# Side-chain swaps in a nanobody against Prp

The target was the ribosomal-processing cysteine protease Prp from Lapidilactobacillus.

Target sequence: MIQVVLHHEGDLTTPIDGYRIYGHANYAEKGQDIVCAAVSVLSVTITDELEAPIIESHSDNTLGVTQFKDCPENRVLINALEHGLRSIQRDYGGFIAVNDATGGW

Starting nanobody, numbered sequentially along the chain: QVQLVESGGGLVQAGGSLRLSCAASGSIRGILQMGWYRQAPGKQRELVAAILLSGKTNYADSVKGRFTISRDNAKNTVYLQMNSLKPGDTAVYYCNLYLMEDLDVEEYWGQGTQVTVSS

No experiments stand behind these structures or binding outcomes; all are predictions.

## Trial 1

The first swaps were L32E/L53R/Y98V/L103F. Binder L32 had touched target T47 and I55, L53 target D48, Y98 the target's I55–S57 strand, and L103 a target pocket lined by I2, C36, V39 and S40. Predicted binding was diminished, so the starting design remained the incumbent.

The pose shifted. R53 formed a salt bridge with target D48, but E32 brought a like charge near that aspartate, and V98 reached only target I55. Repulsion and lost packing may have outweighed the bridge.

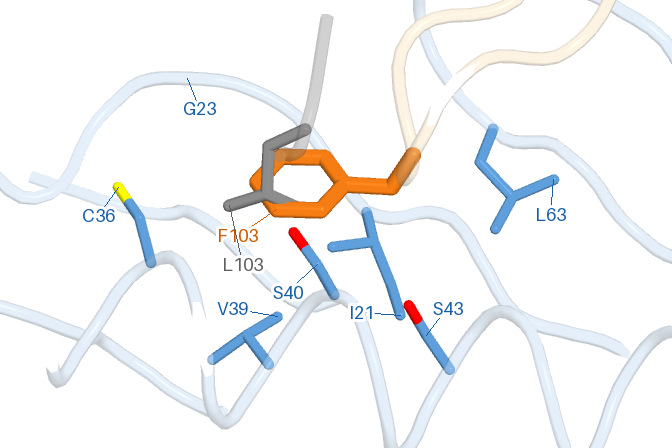
L103F, with the old side chain gray, the new one orange, and target residues including I21, V39 and L63 blue. Each close-up shows one of several predicted models, with close polar atoms joined by dashes; a bond that most other predictions lack is treated as absent in the text.

## Trial 2

L32G/S54W/L103F/D104S changed two leucines, along with S54, which had hydrogen-bonded to target D48, and D104, which had engaged target H24 and K30. Against the incumbent, these swaps were predicted to leave a far poorer binder. No reliable pose emerged, so contacts could not explain why.

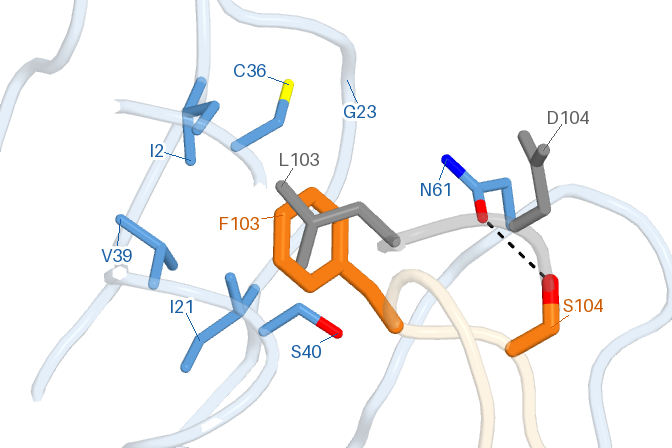
L103F/D104S with target I2, C36, V39 and N61.

## Trial 3

K56L/Y98R/D102N/L103F replaced the lysine salt-bridged to target E51, the tyrosine on the target's strand, the aspartate whose backbone had bonded to target S40, and the pocket leucine. Given these swaps, the nanobody was expected to bind far worse. Its placement was uncertain, though losing a salt bridge and putting charge beside hydrophobic target I55 were plausible costs.

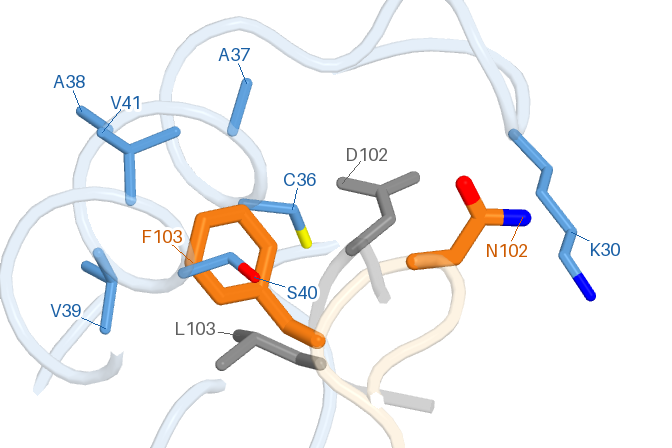
D102N/L103F, overlaid on the earlier pose, with target K30, C36 and S40.

## Trial 4

L52D/L103Y altered the pocket leucine and L52, which had rested against target D48 and P53. Variant versus incumbent: the variant was predicted to bind far more weakly. No dependable structure resulted, but an aspartate beside target D48 might have been repelled.

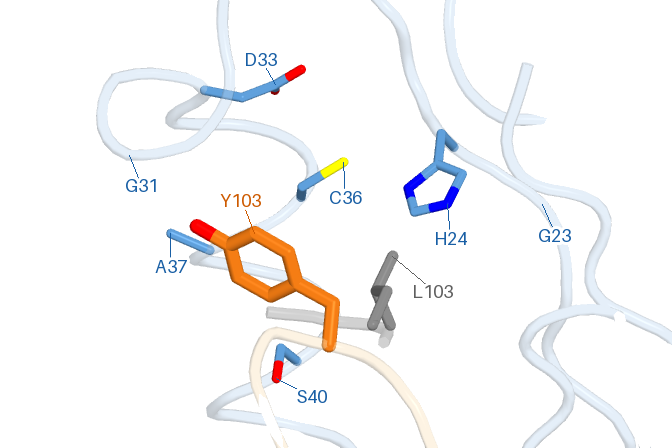
L103Y with target H24, C36 and S40.

## Trial 5

Next came L32N/S54D, at binder positions that had touched target T47 and I55, and D48, respectively. Computed binding was greatly diminished. The binder found no clear placement; possible causes were lost hydrophobic contact and another acid facing target D48.

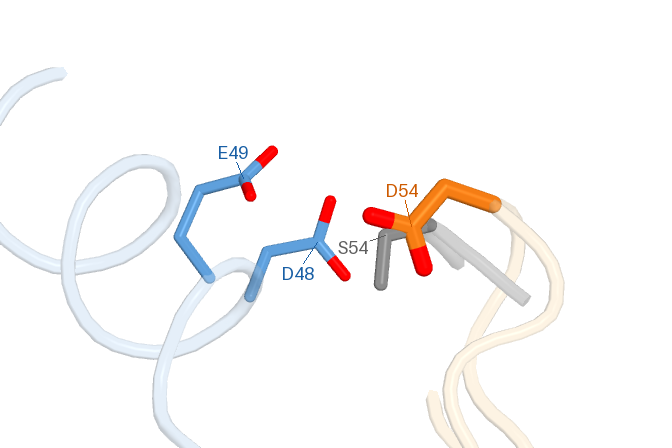
S54D, overlaid on the earlier pose, with target D48 and E49.

## Trial 6

Before L53N/K56R/M100A/V105S, L53 and K56 had met the target's acidic D48, E49 and E51, M100 had touched target V44 and L63, and V105 target N61 and T62. Against the incumbent, the set was predicted to make a better binder, and it was carried forward.

R56 bridged both target E49 and E51, N53 kept the backbone bond to target D48, and the S105 backbone bonded to target N61. A100 only grazed target V44. Added polar contacts perhaps outweighed lost packing, though no swap was isolated.

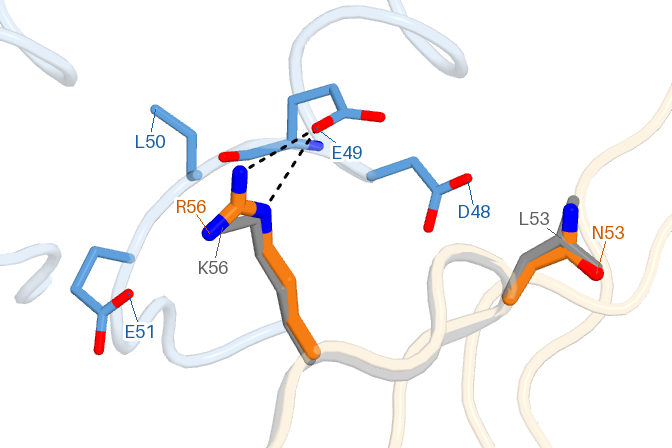
L53N/K56R with target D48, E49 and E51.

## Trial 7

Y98I/A100W replaced the tyrosine lying along target I55–S57 and the alanine near target V44. Given this pair, the nanobody was predicted to bind better, and it became the incumbent.

W100 nestled against target I21, V44 and L63 and hydrogen-bonded to target S43, while I98 still touched target I55 and E56. The indole probably filled hydrophobic space that alanine had left empty, and the smaller I98 may have made room for it.

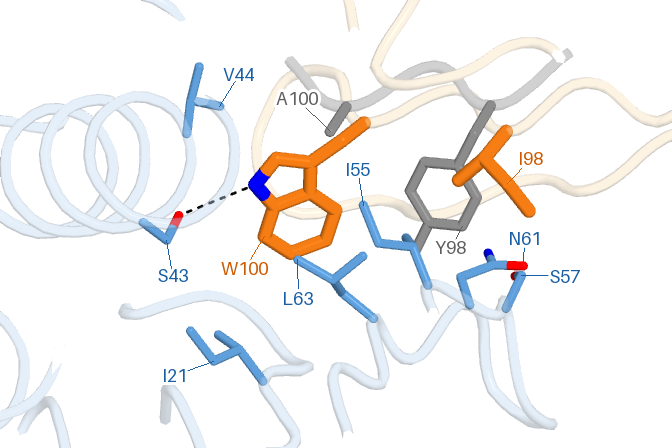
Y98I/A100W with target I21, S43, V44, I55 and L63.

## Trial 8

L52V/S54T/L103M/S105G changed two neighbours of target D48, the pocket leucine, and S105, which by now touched target S57 and N61–L63. Set beside the incumbent, the variant was predicted to bind more weakly.

M103 reached more of the pocket, but T54 lost the hydrogen bonds to target D48, and G105 kept only a backbone bond to target N61. Trimming positions 52 and 105 may have cost useful packing.

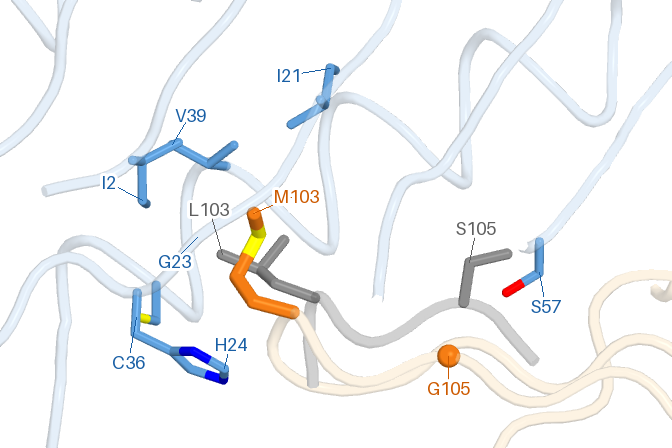
L103M/S105G with target I2, I21, C36 and S57.

## Trial 9

L52D/R56K/I98E/W100N was examined next. L52 and R56 had faced the target's acidic patch, I98 target I55 and E56, and W100 target I21, V44 and L63. Predicted binding fell sharply, and no trustworthy pose remained. New acids near target acids and removal of the indole were both plausible causes.

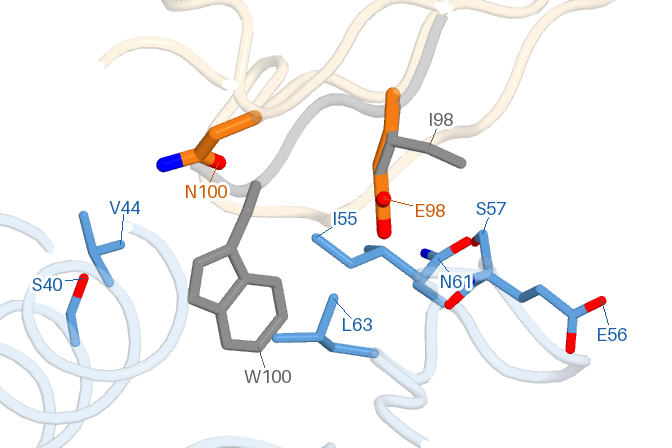
I98E/W100N, overlaid on the earlier pose, with target V44, I55, E56 and L63.

## Trial 10

S54R/N58V replaced the serine bonded to target D48 and the asparagine that had touched target A52 and bonded to the target's P53 backbone. The pair was predicted to leave a much poorer binder than the incumbent.

R54 gained a salt bridge to target E49, but R56 lost its own, and both swapped positions lost their hydrogen bonds. Complementary charge apparently could not replace those bonds.

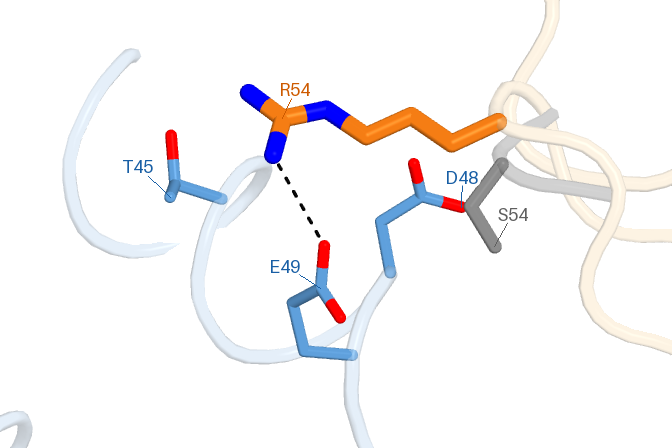
S54R with target T45, D48 and E49.

## Trial 11

Before L52K/S54T/D102R/D104H, L52 and S54 had touched target D48, D102 had salt-bridged target K30, and D104 had leaned on target N61. Given these swaps, the nanobody was expected to bind about the same, so the incumbent stayed.

K52 hydrogen-bonded to the backbone of target T47, D48 and L50, whereas T54 lost its bonds and R102 sat near the like-charged target K30. Gains and losses may have cancelled.

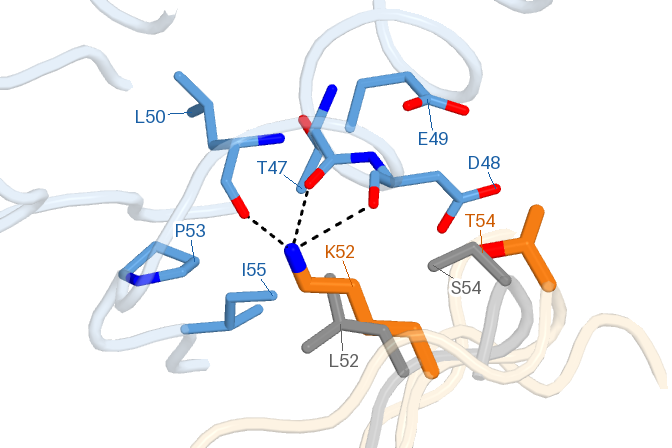
L52K/S54T with target T47, D48, L50 and P53.

## Trial 12

N58K/I98L altered the binder's contacts with target A52 and P53, and with target I55 and E56. Variant versus incumbent: the variant was expected to bind far more weakly.

K58 kept the bond to target P53 but left target A52, and L98 touched only target I55. These modest changes did not readily explain so large a drop.

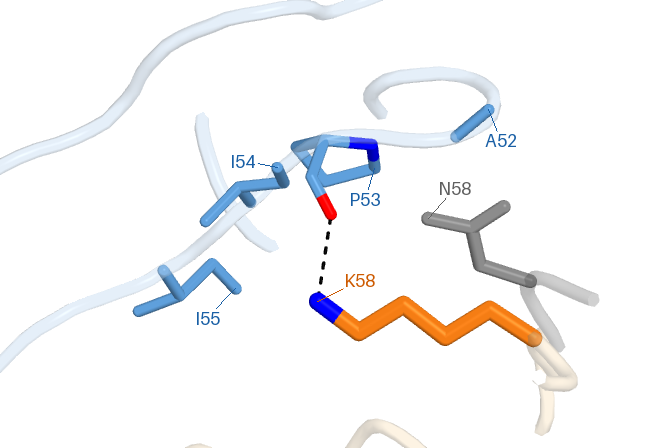
N58K with target A52, P53 and I54.

## Trial 13

S54R/L103I/S105G/E106R changed the serine on target D48, the pocket leucine, the serine on target S57 and N61, and E106, which had only brushed target S57. Modelled binding was diminished.

R54 bridged target E49 and I103 spread further through the pocket, but the side-chain hydrogen bonds of both serines vanished, as did packing at 105. Those losses may have dominated.

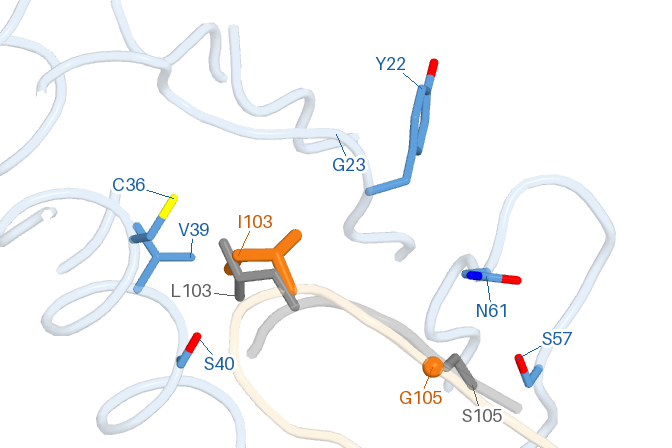
L103I/S105G with target Y22, C36, V39, S57 and N61.

## Trial 14

Before Q33L/N58Y/I98H/D102F, Q33 and I98 had touched target I55, N58 target A52 and P53, and D102 target H24 and K30. Against the incumbent, the set was predicted to make a far poorer binder. Without a credible pose, the cause remained unresolved.

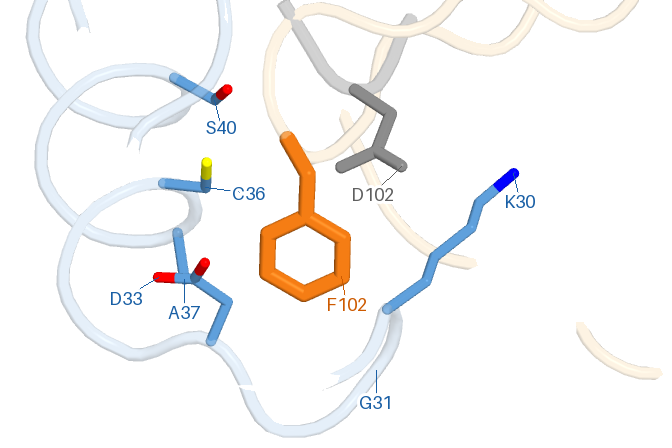
D102F with target K30, C36 and S40.

## Trial 15

D102F/E106Q removed two binder acids, one paired with target K30 and one skimming target S57. Given these swaps, the nanobody was predicted to bind worse.

F102 made backbone bonds to target H24 and S40 but could form no salt bridge, and Q106 stayed peripheral. Binder S105 and E107 also lost bonds to the target backbone, so the cost may have been spread along the loop.

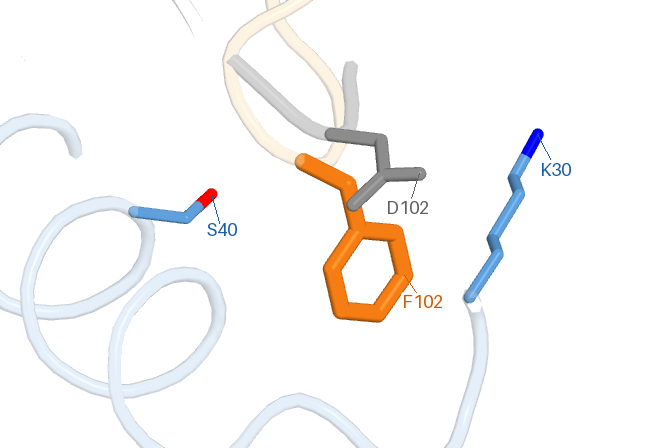
D102F with target K30 and S40.

## Trial 16

N58M/L103W replaced the asparagine bonded to target P53 and the leucine against target I2, C36, V39 and S40. Compared with the incumbent, the variant was predicted to bind much more weakly, and its pose was unresolved. Tryptophan may have overfilled the pocket, while methionine lacked asparagine's hydrogen-bonding amide.

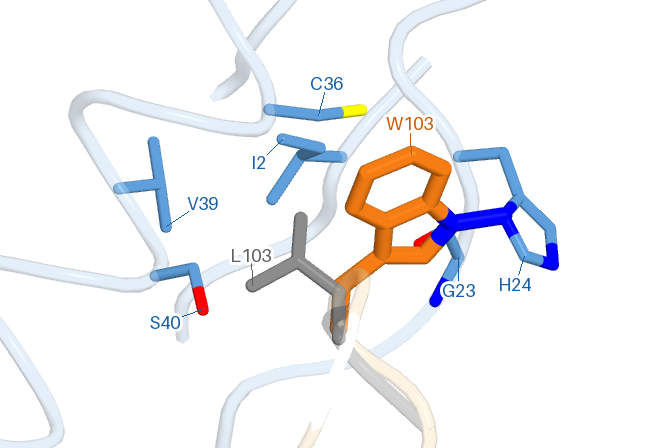
L103W with target I2, C36, V39 and S40.

## Trial 17

R56K/S105V restored two starting residues. R56 had bridged target E49 and E51, and S105 had bonded to target S57 and N61. Predicted binding was enhanced, and the variant became the incumbent.

K56 bridged only target E51. V105 lay against target S57, N61 and L63, with a backbone bond to that asparagine, and binder L32 also reached target L63. Nonpolar packing there may have outweighed the lost polar contacts, although neither swap was tested alone.

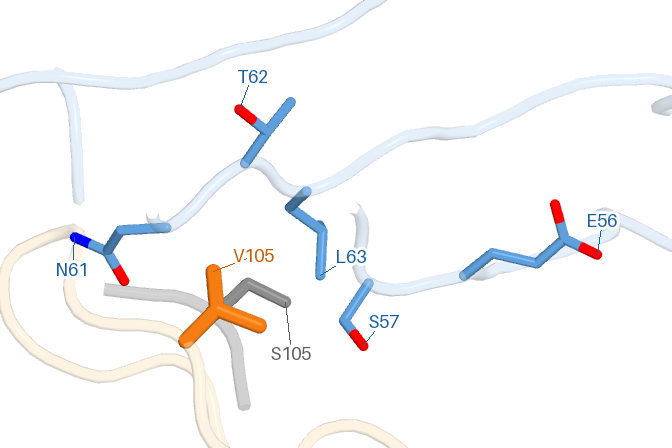
S105V with target S57, N61 and L63.

## Trial 18

S54A/D102I changed the serine on target D48 and the aspartate whose backbone now bonded to target H24 and S40. Against the incumbent, the pair was predicted to leave a far poorer binder.

A54 kept its own backbone bond but lost the bond to the target's D48 backbone, and I102 lost the one to target H24. Both sites plausibly preferred polar residues, though their effects could not be separated.

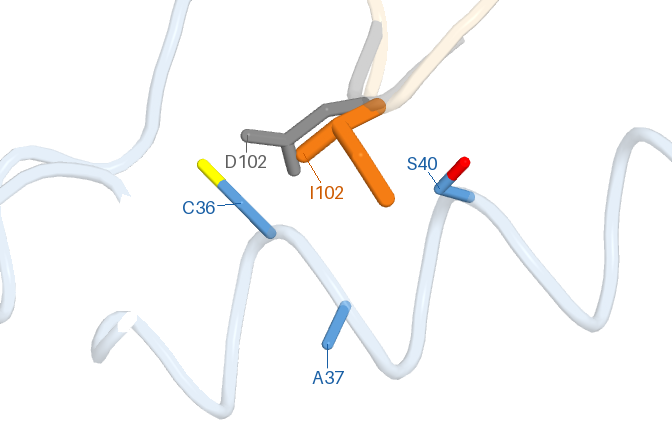
D102I with target C36, A37 and S40.

## The final design and what Prp favored

The best design came from trial 17 and was predicted to bind far better than the start. Its net swaps were L53N/Y98I/M100W.

Final sequence: QVQLVESGGGLVQAGGSLRLSCAASGSIRGILQMGWYRQAPGKQRELVAAILNSGKTNYADSVKGRFTISRDNAKNTVYLQMNSLKPGDTAVYYCNLILWEDLDVEEYWGQGTQVTVSS

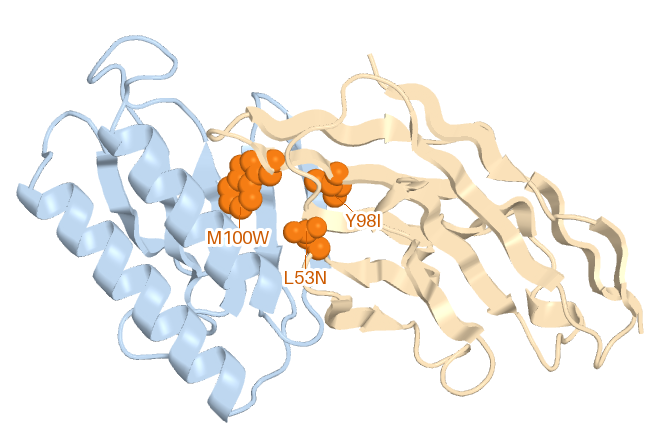
The final complex, with the target pale blue, the binder pale orange, and side chains differing from the start as orange spheres.

The predictions favored a hydrophobic centre: a large aromatic at binder position 100 against target I21, V44 and L63, leucine at 103 in the pocket by target C36, valine at 105 beside target L63, and aliphatic L32 and I98 on target I55. Around it, they favored compact polar residues, with N53 and S54 at target D48, N58 at target P53, and D102 and D104 near target H24. Lysine at 56 complemented target E51.

The predictions disfavored variants with acids at 32, 52 or 54 near target D48, aromatics at 103, glycine at 105, hydrophobic residues at 102, or any tested replacement of N58. Because swaps always came in groups, each of these preferences remained an inference.